# Antibody Fv against a bacterial Aha1-like protein

The starting design is an antibody Fv modelled against a bacterial Activator of Hsp90 ATPase homologue 1/2-like C-terminal domain-containing protein. Its CDR-H3 lies between an aromatic patch and a helix on the target. The other VH loops also reach that helix, while VL meets its first turns and nearby loops.

Target sequence: MLLDLEVSSSLEINASKEKVWKGLTDPDIIKDYLYGTNTVTDWKVGSEILFQGEWEGKQYRDKGVILEIIPNELISYSYWSGFSGIEDKPENYSTVTYKIEPVGDDRTKFTWVQKGFASEQNYEHSNSGMEEFLKSIKAVIEK

Starting design: VH: QVQLVQSGAEVKKPGSSVKVSCKASGGTYPSSFAHWVRQAPGQGLEWIGRIDLNSGTTNYNQKFKGRATITADKSTSTAYMELSSLRSEDTAVYYCARDLFFMDRVSLYWGQGTLVTVSS VL: QIQLTQSPSSLSASVGDRVTITCSASSSVEIIYWYQQKPGKAPKAWIYYTKVLFSGVPSRFSGSGSGTDYTLTISSLQPEDFATYYCQQADSLPYTFGGGTKVEIK

In silico complex, binder last:
Amino acid sequence: MLLDLEVSSSLEINASKEKVWKGLTDPDIIKDYLYGTNTVTDWKVGSEILFQGEWEGKQYRDKGVILEIIPNELISYSYWSGFSGIEDKPENYSTVTYKIEPVGDDRTKFTWVQKGFASEQNYEHSNSGMEEFLKSIKAVIEK
Amino acid sequence: QVQLVQSGAEVKKPGSSVKVSCKASGGTYPSSFAHWVRQAPGQGLEWIGRIDLNSGTTNYNQKFKGRATITADKSTSTAYMELSSLRSEDTAVYYCARDLFFMDRVSLYWGQGTLVTVSS
Amino acid sequence: QIQLTQSPSSLSASVGDRVTITCSASSSVEIIYWYQQKPGKAPKAWIYYTKVLFSGVPSRFSGSGSGTDYTLTISSLQPEDFATYYCQQADSLPYTFGGGTKVEIK
């Protein structure tokens, strides 16, 4: 059962909304800021999304379902990990949302929203680290 | 792989202060919290407090009543714990620990410990 | 503050034995960690979220429980398992540890 908590963080990326979109959807770019994670999906509402990789010698295969897609504007998906300590059941899936808002030529506001946490400790860790994580996304996309 | 290396053992007199350091190296993920835990000889583990390495927010076990001060220097990847008004019952091994968190995965790393001996 | 009581405080067992260690909380908790500590060494993270093994922990270890009652089980004790085991709650500050269970030969 997830806690009803939310982490939200934003920053500006010096890139067009189309370039930001490509950085959020191209699996080769995603690997660079998700620590080698292989992202598998067709980006269609109702389709599965998989996040596969290795963490400290253990394989992981996190999963969810695409909930909403508005090209160059919004991606939302449900998310569950076997490392969460809670069972793979519908009520245990969090929601992740990417928001893309142009704020000028070659300047885009990117927002990451995550709702639902297995514990207050998971929430505290995510909340503490989110800003630095978004900076790594920005750096990769701006290359 | 993160490694935590602590400062060396110290011998202190009652009423003085000690400041223990904990330097992190390695690892590619942002650290969230650094914790301090102590263990008196032959005893169990006792949580002293933590610092959020990104915001600088601290939380303390009230048992230490403002005697403990936890700080961090992000430029050197070093956390510190200072304990003032030392008493003989503060004799313990002081450990630092860091938790790292990535997509519901937890990593938890401990330093080697720093023996602080308080005697007259 | 949440108190954790471990039982037994010590036990003697033979290689191959099944060992169960209990951790009882003074109020309901959801986040329980387990640590293994050998003499003169820092604790090692062993189990998190009640039952999830940290990397490198052998599959003969398992954790279970809910509410106030938690267990760590070693299905077939090995020579390298002789150590002290601590539980820890991370539900509320201050974080607290159990008093430890020392697992000894024989």

All structures and binding effects here are computed, not measured. Numbering is sequential along each chain. Binder residues are labelled VH or VL, and unlabelled residues belong to the target. Each variant is compared with the parent sequence, the best design so far.

1. VH N54L ranks far lower than the starting design and is dropped. In CDR-H2, VH Asn54 hydrogen-bonds to both the backbone and side chain of Ser128 on the helix. Leucine can make neither bond and rests against Glu132 instead, probably a poor exchange.

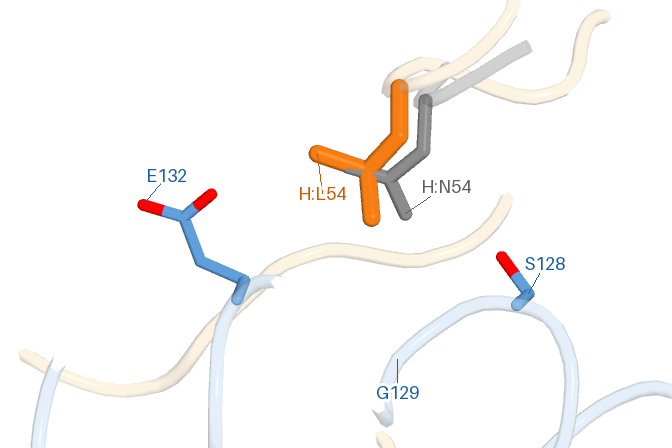
VH N54L with the old side chain in gray, the new one in orange, and target Ser128, Gly129 and Glu132 in blue. Dashes in these pictures mark polar contacts in a single prediction; only those that persist from model to model count as bonds in the text.

2. VH D52M is computed to be strongly unfavorable and is discarded. VH Asp52 supplies another hydrogen bond to Ser128. The methionine variant cannot be placed reliably on the target, so a need for a short polar side chain here is only an inference.

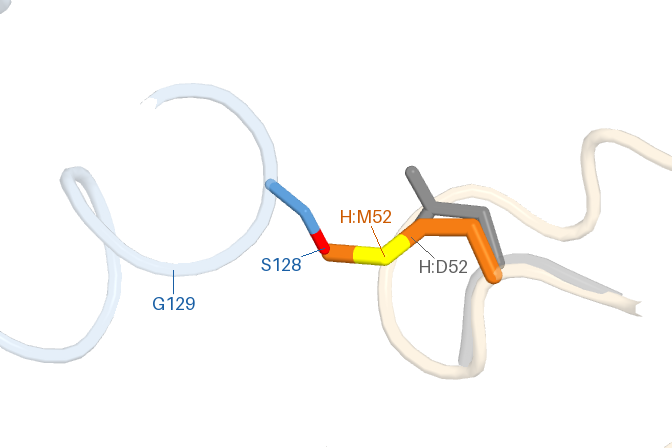
VH D52M, overlaid on the parent's pose, with target Ser128 and Gly129.

3. VL A90N outperforms the parent sequence in silico and is carried forward. In CDR-L3, alanine only grazes Gln121, whereas the larger asparagine settles against it, plausibly filling a gap beside a polar partner. Elsewhere, VH Val106 gains contact with His125, although VH Met103 loses a backbone hydrogen bond to Tyr79.

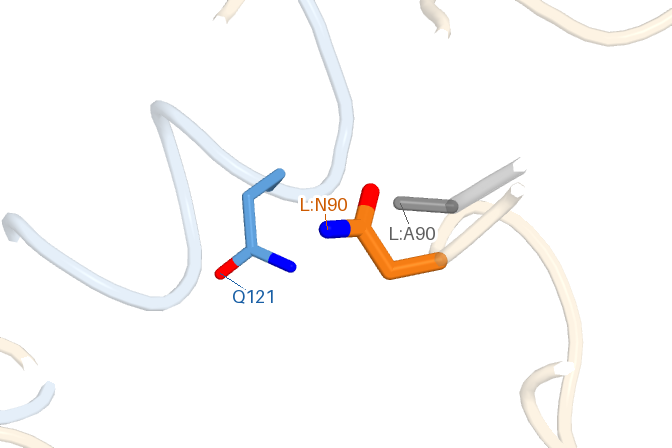
VL A90N beside target Gln121.

4. VH M103D is a much poorer predicted binder, so methionine stays. In CDR-H3, VH Met103 nestles against Leu34, Phe51 and Tyr79. No dependable binding geometry emerges with aspartate, whose short, charged side chain probably suits this hydrophobic patch badly.

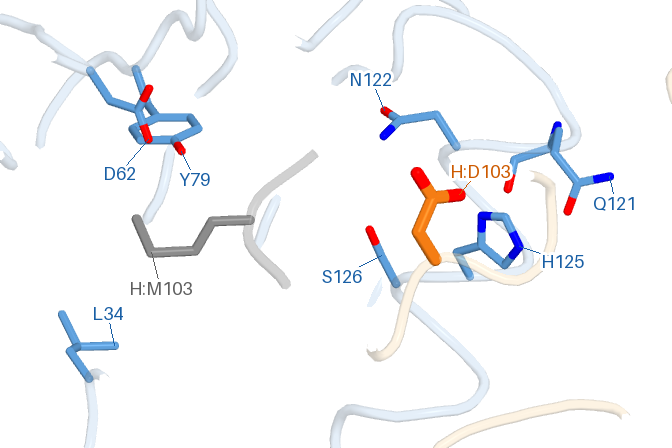
VH M103D, overlaid on the parent's pose, with target residues including Leu34, Asp62 and Tyr79.

5. VH D99S underperforms by a wide margin in silico and is not kept. VH Asp99 in CDR-H3 lies against His125 and hydrogen-bonds to it, while serine makes no consistent contact. The bonds from VH Asn54 to Ser128 also disappear, suggesting that the aspartate helps position the binder along the helix.

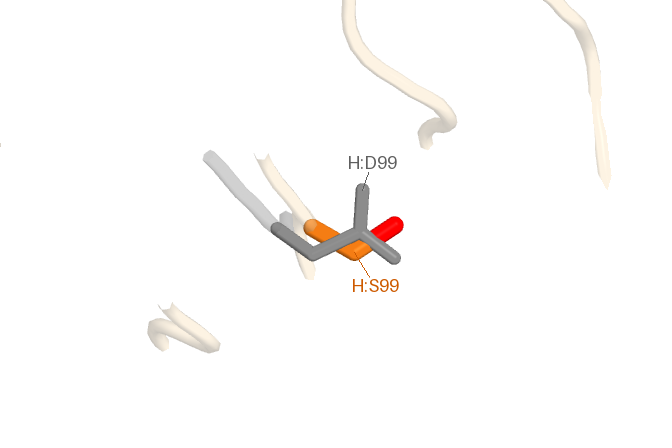
VH D99S, with the parent overlaid on the new pose and no target residue near enough to draw.

6. VH R105I is expected to be a far weaker binder and is set aside. VH Arg105 in CDR-H3 runs along Trp55, Tyr60 and Phe83 and forms a salt bridge with Asp62. Isoleucine lacks both its reach and its charge, a likely cause, though the variant's placement is uncertain.

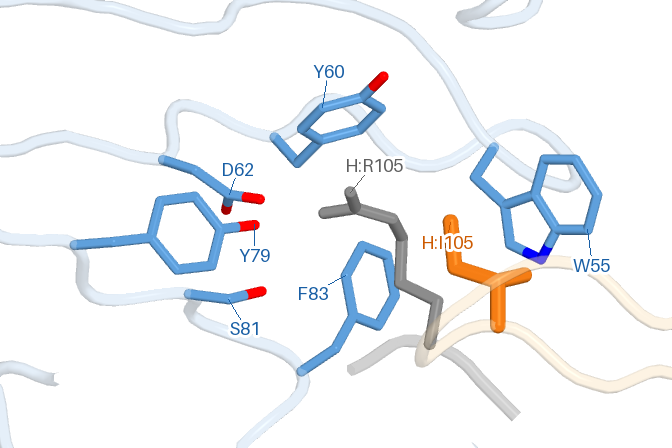
VH R105I with target residues including Trp55, Tyr60, Asp62 and Phe83.

7. VH L100Y/VL E30S ranks higher and becomes the parent sequence. Neither residue at VH position 100 engages the target steadily. In CDR-L1, VL Glu30 touches Leu3 and Ser119 and bonds to the Glu120 backbone, while serine merely brushes Ser119. VL Tyr95 gains a hydrogen bond to Gln121. Removing negative charge near Glu120 may help, but neither substitution can be credited alone.

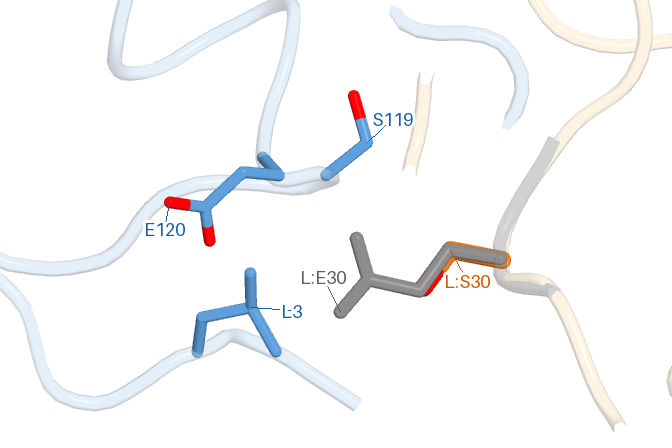
VL E30S near target Leu3, Ser119 and Glu120.

8. VH R105M/VL L53D is computed to be unfavorable, and neither substitution is kept. Methionine preserves the arginine's aromatic contacts but gives up the Asp62 salt bridge. In CDR-L2, VL Asp53 retains leucine's backbone hydrogen bond to Lys58. The missing salt bridge is a plausible cause, although the VL substitution may contribute.

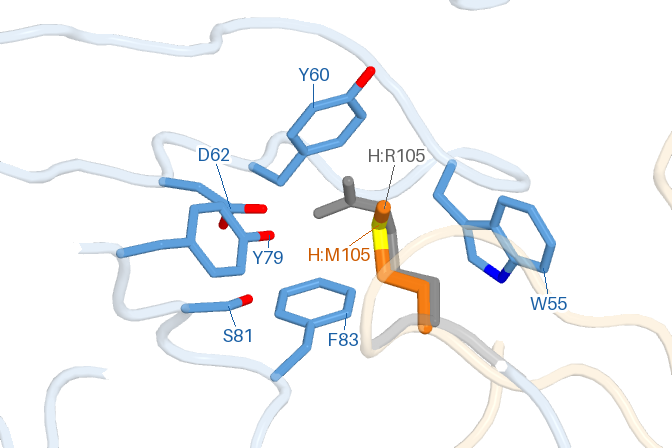
VH R105M with target residues including Trp55, Tyr60, Asp62 and Phe83.

9. VL I31S gives a better predicted binder and joins the parent sequence. Isoleucine leans on Ser119 and Gln121, whereas serine hardly reaches Ser119. However, VL Ser30 now bonds to the Glu120 backbone, VL Asp91 meets Glu120, and VL Lys51 contacts Ile86. Replacing a branched hydrophobic group may let the surrounding loops sit more closely.

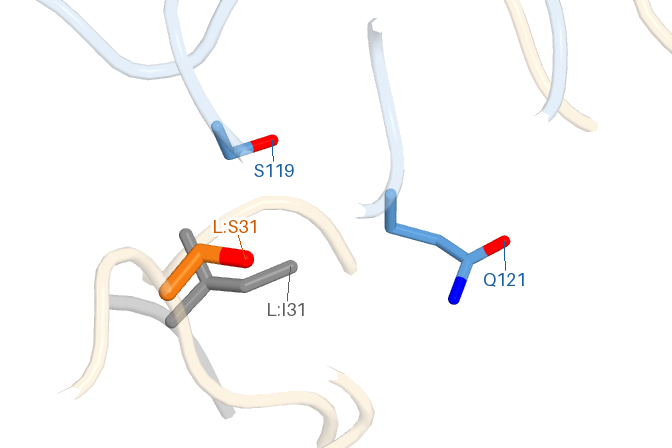
VL I31S beside target Ser119 and Gln121.

10. VL S31N ranks about level with the parent sequence, so serine stays. Asparagine makes fuller contact with Ser119 without an evident benefit. Since both polar residues fare alike and isoleucine fares worse, polarity or shape may matter more here than contact itself.

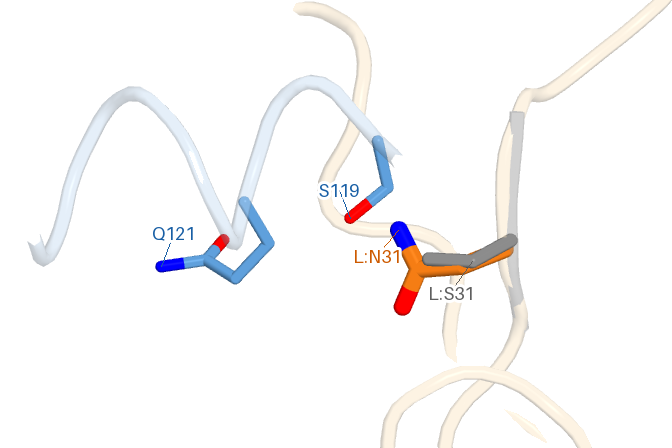
VL S31N beside target Ser119 and Gln121.

11. With VH Y29L, predicted binding is essentially unchanged, and tyrosine is retained. Both side chains at this CDR-H1 position rest on Tyr35 and Trp55. Hydrophobic bulk appears sufficient, with no clear need for the ring or hydroxyl.

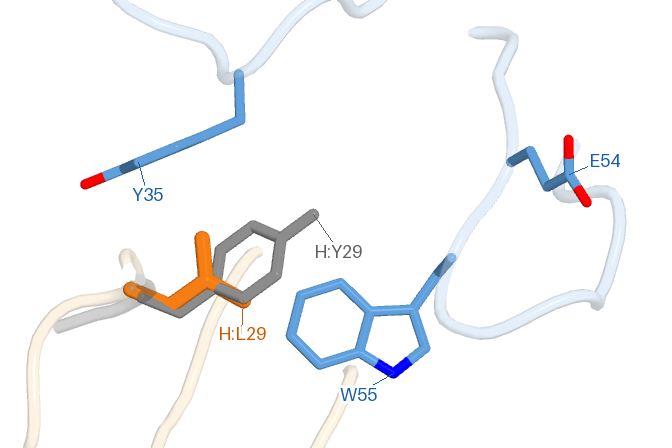
VH Y29L near target Tyr35, Glu54 and Trp55.

12. VL Y48W/S55E ranks far lower and is dropped. Framework VL Tyr48 scarcely touches Phe83, while tryptophan presses against it and bonds to its backbone. VL Ser55 contacts Glu56, and glutamate there brings two negative charges together. VL Ser30 also loses its hold on Ser119 and Glu120. Repulsion may outweigh the added packing, but the bulkier tryptophan could also be responsible.

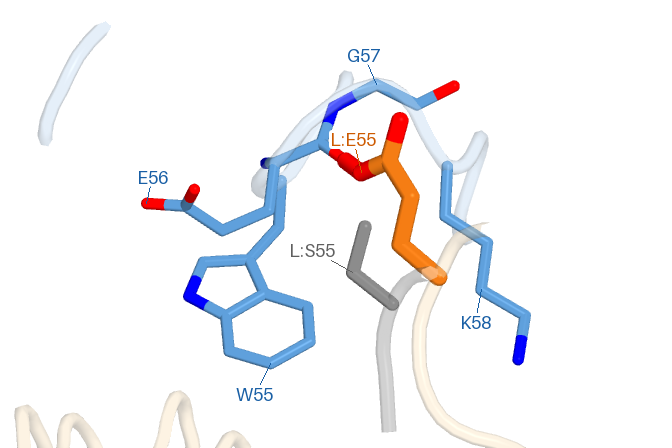
VL S55E near target Trp55, Glu56, Gly57 and Lys58.

13. VH N54T/M103E underperforms in silico, leaving the parent sequence in place. Threonine loses the asparagine's hydrogen bonds and only skims Ser128 and Glu132. Glutamate trades methionine's hydrophobic packing for glancing contact with Leu34 and Tyr79. Both losses echo the earlier substitutions at these positions, though their shares cannot be separated.

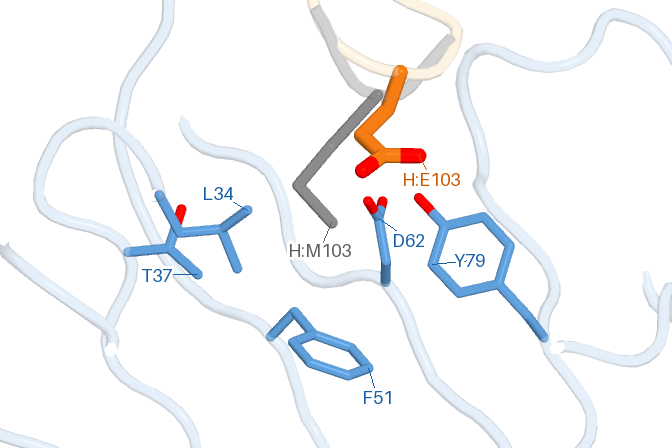
VH M103E with target residues including Leu34, Phe51 and Tyr79.

14. VH F102I is computed to be roughly neutral and is not adopted. In CDR-H3, phenylalanine sits against Leu34 and Tyr35, and isoleucine against Tyr35 and Trp55. One hydrophobic contact seems to compensate for another.

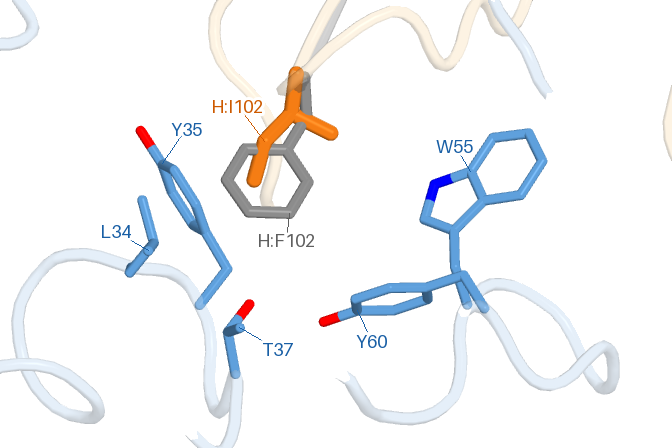
VH F102I with target residues including Leu34, Tyr35 and Trp55.

The best design combines VH L100Y with VL E30S/I31S/A90N. It ranks far higher than the starting design, and its interface is predicted with confidence.

Final design: VH: QVQLVQSGAEVKKPGSSVKVSCKASGGTYPSSFAHWVRQAPGQGLEWIGRIDLNSGTTNYNQKFKGRATITADKSTSTAYMELSSLRSEDTAVYYCARDYFFMDRVSLYWGQGTLVTVSS VL: QIQLTQSPSSLSASVGDRVTITCSASSSVSSIYWYQQKPGKAPKAWIYYTKVLFSGVPSRFSGSGSGTDYTLTISSLQPEDFATYYCQQNDSLPYTFGGGTKVEIK

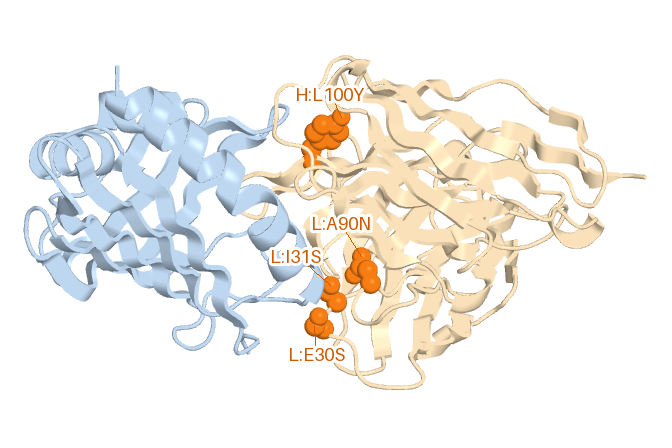
The whole final complex, with the target in pale blue, the binder in pale orange and side chains that differ from the start as orange spheres.

Against this target, the predictions favor a CDR-H3 that covers the aromatic patch. VH Met103 provides hydrophobic packing against Leu34, Phe51 and Tyr79, and VH Arg105 provides a long, positive side chain that reaches Asp62. Along the helix, they favor short hydrogen-bonding residues: VH Asp52 and VH Asn54 at Ser128, and VH Asp99 at His125. VH positions 29 and 102 tolerate an aliphatic replacement for their rings.

Near Ser119, Glu120 and Gln121, the preferred designs carry small, neutral polar residues: VL Ser30, serine or asparagine at VL position 31, and VL Asn90. The predictions argue against removing the VH hydrogen bonds to the helix or the charge of VH Arg105, and against placing an acidic residue at VH position 103 or, less certainly, at VL position 55 beside Glu56.